The surface that this binder covers on RsfS, a bacterial ribosomal silencing factor, spans loops, strands and helices. The target's loops contribute S37, F38, A88 and W109. Its strands present W82, L84 and I91 alongside the acidic E75 and D86, and its helices add F102, Y103, R107 and L108.

Target sequence: MNPEEGNRQERVLLCVNALLKKKARHLTILNVRAVSSFADYFVICSGTSDRQVQALAEAIRDDMKKSGILPLGVEGEKIGKWILMDYADVIVHIFYEPTREFYDLERLWPDAPRMDVSDDSAELAALDPGM

The binder was a 63-residue miniprotein with two helices.

Starting sequence: SEEIRRQIEDAVNSAKSAYESAVASVRKSGGSEEDLIKAIKAFIKNLHDSLMGIYNAKMAAAQ

A model of the two together, with the target as the first chain:
């Protein structure tokens, strides 16, 4: 049994669940473990306004806090164009959609395995099939 | 455009290179896990600041 791997999957699922409940768009998960030394996963999504971007970040913070998980740092929350939430092995990127297109950060890790998550509960269940 | 994409790539690569150098320095000096965590935090902040700087400069020029 690998409890550290289970904990990483739990953190990703908490983020995904919070984001889907708040109607995040273009939710993508990158497994960056093989190509990064500072994290295992990027969770990337978009909001349609700076207010929605801020609400998405708040939803993640609230759900993670209920599970006893606090971020090491949060950047960009006040502006709401790009909020970065550092949960150590999981890094959450919440973009206002045009800002995401401007950076196109995903192309900078082309070898990272990627999963695009739809807006329904069936895909959330697929991320944790062995509950 | 293509020029902005190159600026973004350069900023990301520069930040990654600085991070890798910081981690190598910590390892050679026998530094602690806390020192490695500091390097990660600095990398994340510097990357975010650098890329937001590129965005803000582009938006200001469009004025």
């Amino acid at each position: 049994m690998n409890p550290e791997e289970g904990n990483r999957q739990e953190r990703v699922l908490l983020c995904v669940n919070a984001l889907l409940k708040k109607k995040a768009r273009h939710l993508t998960i990158l497994n960056v473990r093989a190509v990064s030394s500072f994290a295992d996963y990027f969770v990337i999504c978009s909001g349609t306004s700076d207010r929605q971007v801020q609400a998405l970040a708040e939803a993640i913070r609230d759900d993670m806090k209920k599970s006893g998980i606090l971020p090491l740092g949060v950047e960009g929350e006040k502006i709401g164009k790009w909020i970065l939430m550092d949960y150590a092995d999981v890094i959450v990127h919440i973009f206002y959609e045009p800002t995401r297109e401007f950076y196109d950060l995903e192309r900078l890790w082309p070898d990272a395995p990627r999963m695009d998550v739809s807006d329904d509960s069936a895909e959330l269940a697929a991320l944790d099939p062995g509950m | 455009s293509e020029e902005i994409r190159r600026q973004i790539e350069d900023a990301v690569n520069s930040a990654k290179s600085a991070y890798e150098s910081a981690v190598a320095s910590v390892r050679k000096s026998g530094g602690s896990e806390e020192d490695l965590i500091k390097a990660i935090k600095a990398f994340i902040k510097n990357l975010h600041d650098s890329l937001m700087g590129i965005y803000n400069a582009k938006m200001a020029a469009a004025q």

All structures and outcomes described here are computational predictions, and none was measured in an experiment. Each step made one change to the current lead, the best design up to that point, and was judged against it.

## Step 1: V12H

The first change put histidine in place of V12, in the binder's first helix. The starting design could not be placed reliably on the target, so the valine had no assignable partners. The variant scored below the start and was set aside. Its placement was also uncertain, leaving no contacts to explain the result.

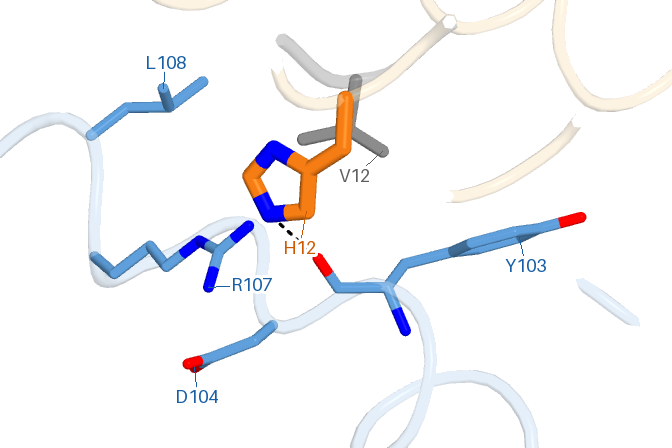
V12H, with the old binder laid onto the new pose, showing the old side chain in gray, the new one in orange and target Y103, D104, R107 and L108 in blue. In every panel, a dashed line is a polar contact in that particular model; a bond that most other predictions lack is treated as absent in the text.

## Step 2: L51M

In the binder's second helix, L51, whose contacts were likewise unknown, became methionine. This was predicted to be neutral, and leucine stayed. No dependable pose emerged, but the two side chains are similar in size and both hydrophobic, which may have made them interchangeable.

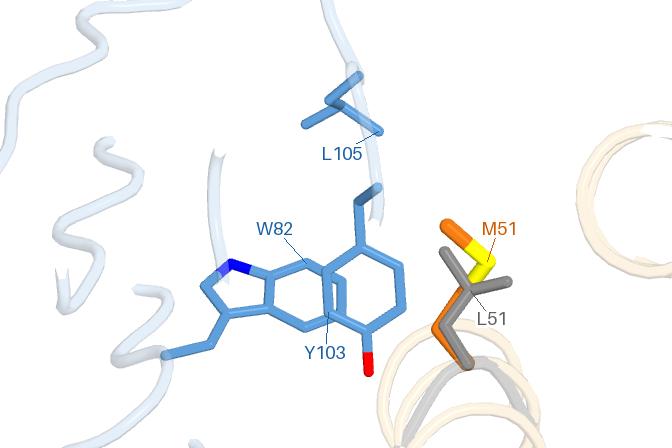
L51M, shown with target W82, Y103 and L105.

## Step 3: M52Y

The neighbouring binder residue, M52, also without established partners, was changed to tyrosine. The prediction was deleterious, so the start remained the current lead. A flexible chain had become a rigid aromatic ring, but the pose was too uncertain to show what that did at the interface.

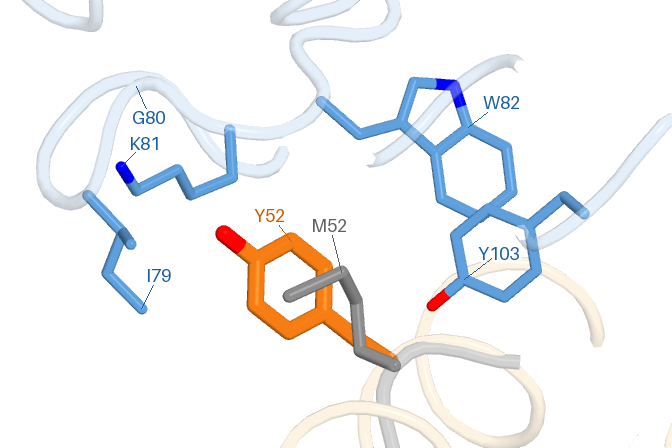
M52Y, shown with target I79, G80, K81, W82 and Y103.

## Step 4: Y55I

Isoleucine replaced binder Y55, further along the second helix and not yet located against the target. The design scored below the current lead and was dropped. Its binding mode stayed unresolved, so a cost from losing the ring or its hydroxyl is only a possibility.

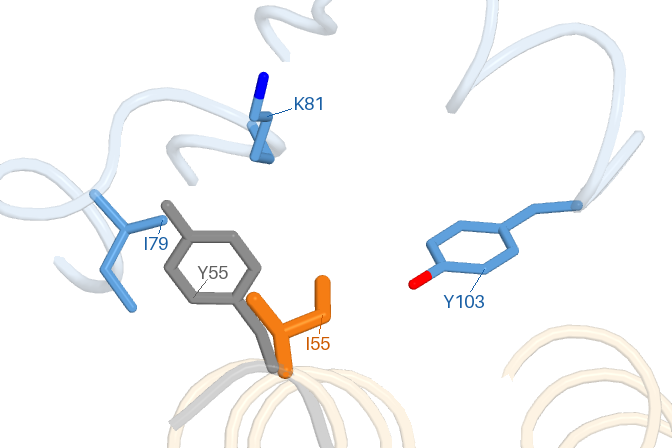
Y55I, with the old binder laid onto the new pose, near target I79, K81 and Y103.

## Step 5: K38E

This change reversed the charge of binder K38, a second-helix residue with no defined contacts. The variant scored about level with the current lead and was not kept. It too lacked a trustworthy pose, though tolerance of opposite charges suggests that this position mattered little.

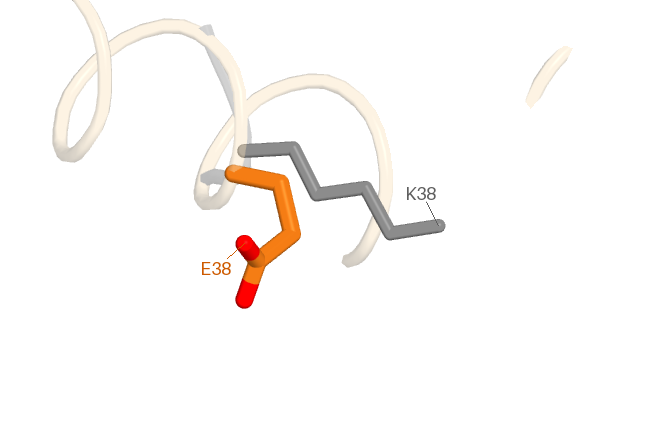
K38E, with no target residue close enough to be drawn.

## Step 6: L51F

Binder L51, its partners still undetermined, was next changed to phenylalanine. The change was predicted to be deleterious, and leucine was retained. There were again no reliable contacts to read, but the contrast with methionine hints that hydrophobicity alone was not enough and that shape mattered.

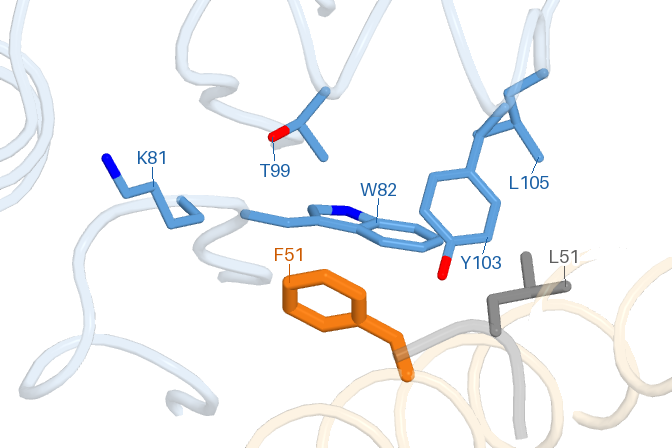
L51F, shown with target K81, W82, T99, Y103 and L105.

## Step 7: F43L

Leucine replaced F43 in the binder's second helix, where the phenylalanine had no contacts that could be assigned. The modelled interface improved, and the F43L variant became the current lead.

The binder now had a credible pose, although L43 itself made no consistent contact with the target. The benefit may therefore have been indirect, with the smaller side chain perhaps letting the helices settle together or against RsfS.

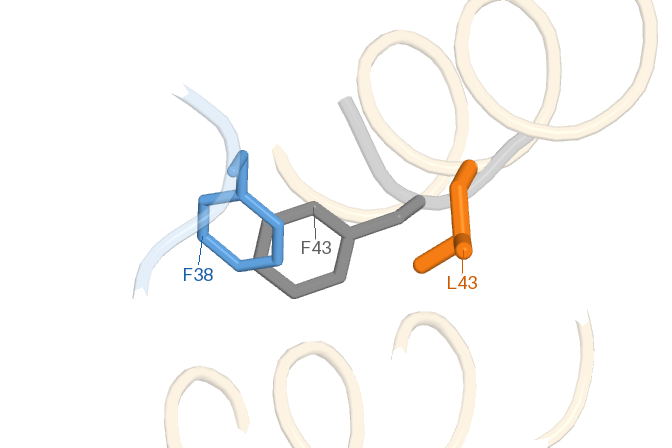
F43L, shown with target F38.

## Step 8: M52Y with F43L

Tyrosine was tried again at binder position 52. In the current lead, M52 lay against target W82, and its backbone formed a hydrogen bond with target Y103. The variant scored far below the lead and was discarded.

With tyrosine, the binder could no longer be placed with confidence. Since this change did harm in both backgrounds, the space beside target W82 probably suits a pliable side chain better than a broad ring.

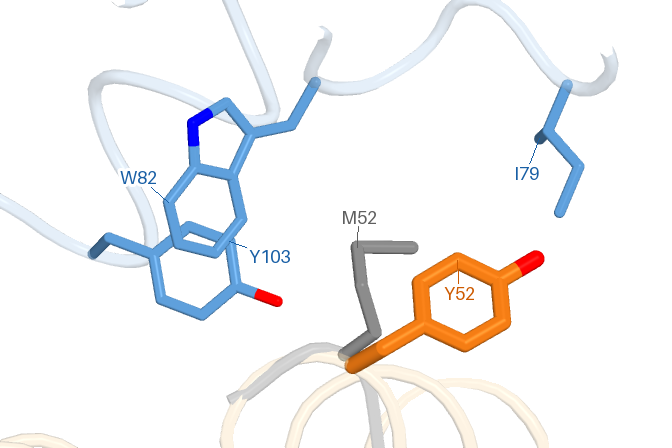
M52Y, with the variant laid onto the earlier design's pose, near target I79, W82 and Y103.

## Step 9: L51W

Binder L51 rested against target W82 and Y103, with a hydrogen bond from its backbone to the latter. Changing it to tryptophan was predicted to be strongly deleterious, and the current lead stood.

The pose became uncertain once more. Tryptophan is the largest side chain, and it plausibly needed more room than the two target rings allowed.

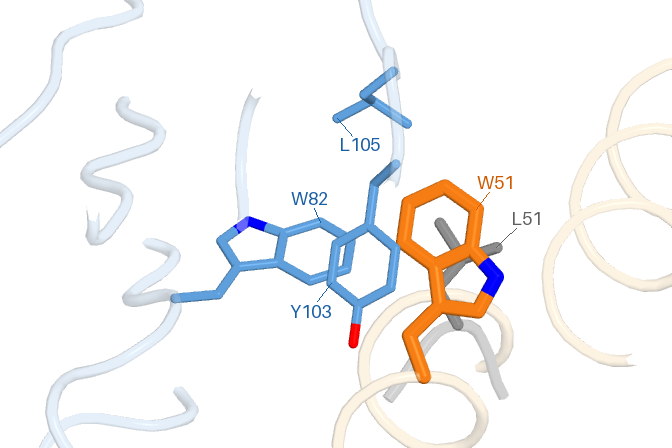
L51W, shown with target W82, Y103 and L105.

## Step 10: I40K

Lysine replaced I40, a residue in the binder's second helix that had no persistent contact with the target. The modelled interface improved greatly, and I40K joined F43L in the current lead.

The lysine formed a salt bridge with target D86, made hydrogen bonds to the backbone of target F38 and A88, and leaned on F38. Lysine seems well matched to this site, since its hydrocarbon stem can lie along a nonpolar neighbour while its charged tip reaches a carboxylate and backbone carbonyls.

Elsewhere, binder I44 met target D86, binder R5 gained a hydrogen bond to the backbone of target Y103, and binder Y55 gained one to target T99. Binder L47 lost touch with target F38.

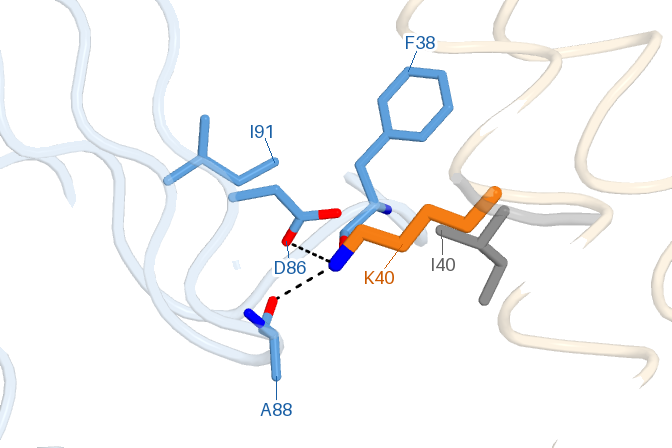
I40K, shown with target F38, D86, A88 and I91.

## Step 11: L51F with I40K/F43L

Phenylalanine was revisited at binder position 51, where leucine still sat against target W82 and Y103. The modelled interface deteriorated sharply, and the change was rejected.

F51 kept both partners and the backbone hydrogen bond, and also reached target L105. Binder I8 and L43 picked up target L108 and F38, respectively. However, the recent hydrogen bonds from binder R5 and Y55 disappeared, as did the contact between binder E9 and target L108. The ring may have made room for itself by shifting the binder. That would fit the whole series at this position, where methionine was tolerated and both aromatics were not.

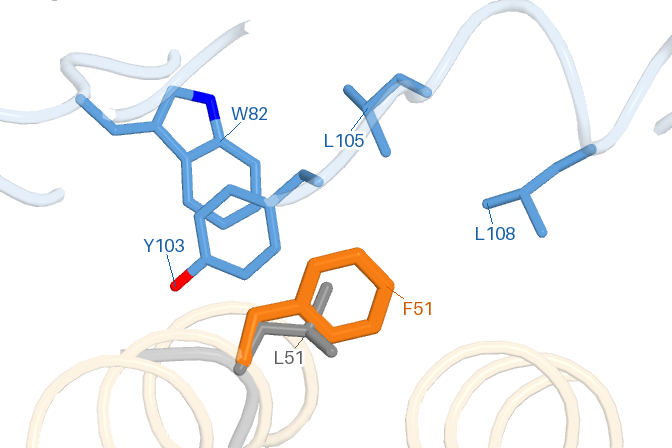
L51F, shown with target W82, Y103, L105 and L108.

## Step 12: K58F

Near the end of the binder's second helix, K58 lay against target F102 and was changed to phenylalanine. The predicted effect was neutral, so lysine remained.

F58 touched the same target ring and found no other partner. The lysine's hydrocarbon stem may already have supplied what this contact could offer, leaving little to gain from pairing two aromatics.

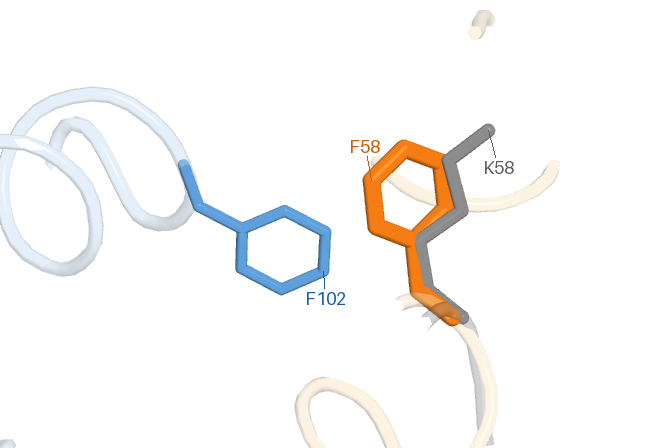
K58F, shown with target F102.

## Step 13: I44R

Arginine replaced binder I44, which covered L84 and D86 on the target's strands. The variant scored far below the current lead and went no further.

R44 made a salt bridge with target D86, lay against D86 and I91, and formed a hydrogen bond to the backbone of target F38. Binder K16 also gained contact with that phenylalanine, but binder K40 stopped resting on it, and binder R5 lost its hydrogen bond to target Y103. The arginine gave up the hydrophobic contact with target L84 and probably crowded a polar site that binder K40 already served. A new salt bridge need not repay what it displaces.

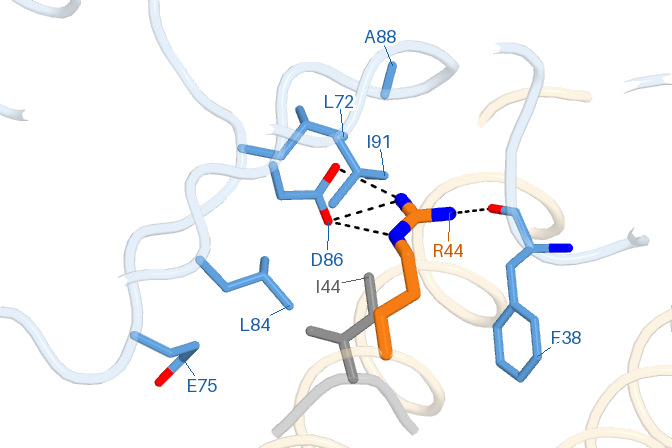
I44R, shown with target F38, L72, E75, L84, D86, A88 and I91.

## Step 14: K16V

In the binder's first helix, K16 only grazed target V35 and F38. Its replacement by valine was predicted to be beneficial, and K16V was carried forward with I40K/F43L.

V16 settled against target F38. Binder E20 met target S37, binder K40 drew against target D86, and binder R5 came alongside target R107. In exchange, binder Y19 left target S37, and the hydrogen bonds from binder R5 to target Y103 and from binder Y55 to target T99 were lost. A compact nonpolar group probably suited the loop's aromatic ring better than a long, charged one.

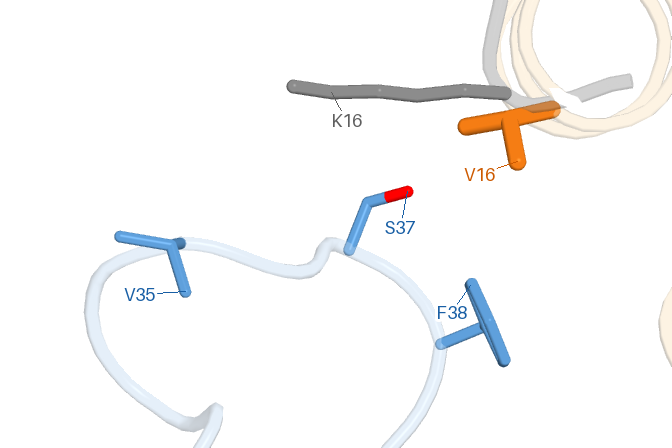
K16V, shown with target V35, S37 and F38.

## Step 15: K40W

Tryptophan took the place of binder K40, which held the salt bridge to target D86 and the hydrogen bonds to the backbone of target F38 and A88. The modelled interface deteriorated severely, and lysine was kept.

W40 touched target F38, D86, A88 and I91 and formed a hydrogen bond to D86, but the salt bridge and backbone bonds were gone. Binder K41 gained target L72, while binder R5, V12 and Y19 lost target R107, W109 and F38, respectively. With both isoleucine and tryptophan far behind lysine, this site appears to reward a charged hydrogen-bond donor over nonpolar bulk.

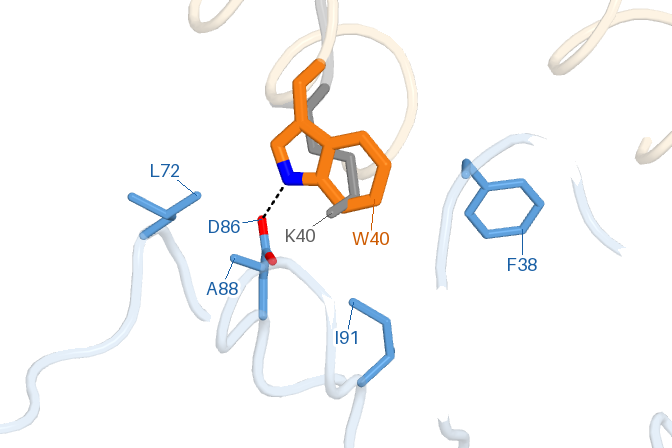
K40W, shown with target F38, L72, D86, A88 and I91.

## Step 16: V16Y

Binder V16, seated against target F38, was changed to tyrosine. This design scored far below the current lead, and valine stayed.

Y16 still touched target F38, but binder V12 parted from target W109, binder E20 from target S37, and binder K40 no longer lay closely against target D86. The larger residue may have held the binder away from the loop, consistent with valine also outscoring the longer lysine.

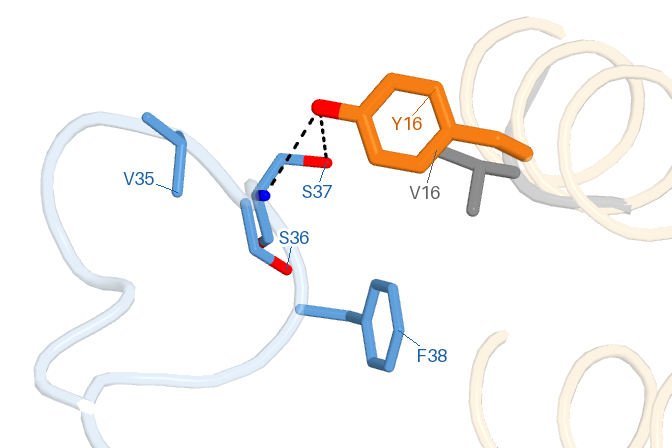
V16Y, shown with target V35, S36, S37 and F38.

## The best design

The best variant in the series carried K16V/I40K/F43L. It scored far above the start, and its interface was predicted with confidence.

Final sequence: SEEIRRQIEDAVNSAVSAYESAVASVRKSGGSEEDLIKAKKALIKNLHDSLMGIYNAKMAAAQ

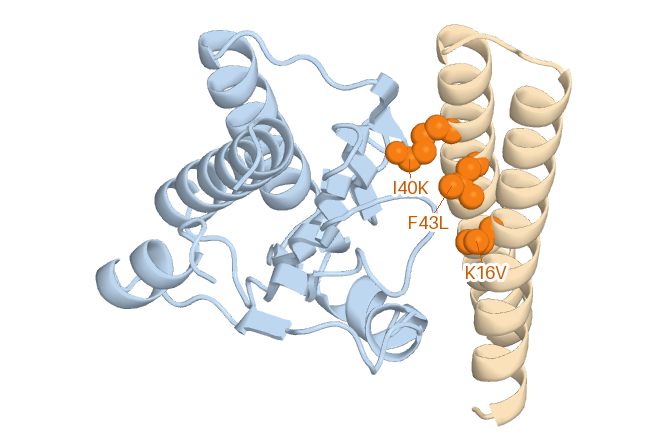
The whole final complex, with the target in pale blue, the binder in pale orange and the side chains that differ from the start as orange spheres.

## What this target wants from a binder

Around target F38 and D86, the predictions favor lysine at binder position 40, where it can pair with the acid and bond to the loop backbones. They favor aliphatic side chains around it: valine at 16, isoleucine at 44 and leucine at 43, which touched target F38 in the final model. Binder Y19 and E20 completed the contact with target F38 and S37, though neither was varied.

At target W82, F102 and Y103, the predictions favor leucine at binder position 51, methionine at 52 and tyrosine at 55, while 58 accepted either lysine or phenylalanine. Valine was preferred to histidine at binder position 12, which finally lay against target L108 and W109. The evidence for 12 and 55, and for methionine as an alternative at 51, came only from designs with uncertain poses. Binder I4, I8, E9 and H48 also lined the interface but went untested.

The predictions argue against aromatic side chains at binder positions 16, 40, 43, 51 and 52, and against arginine at 44 next to K40. Several of these changes added local contacts while disturbing others further away, so the models favor side chains that fit their site and leave the rest of the interface seated.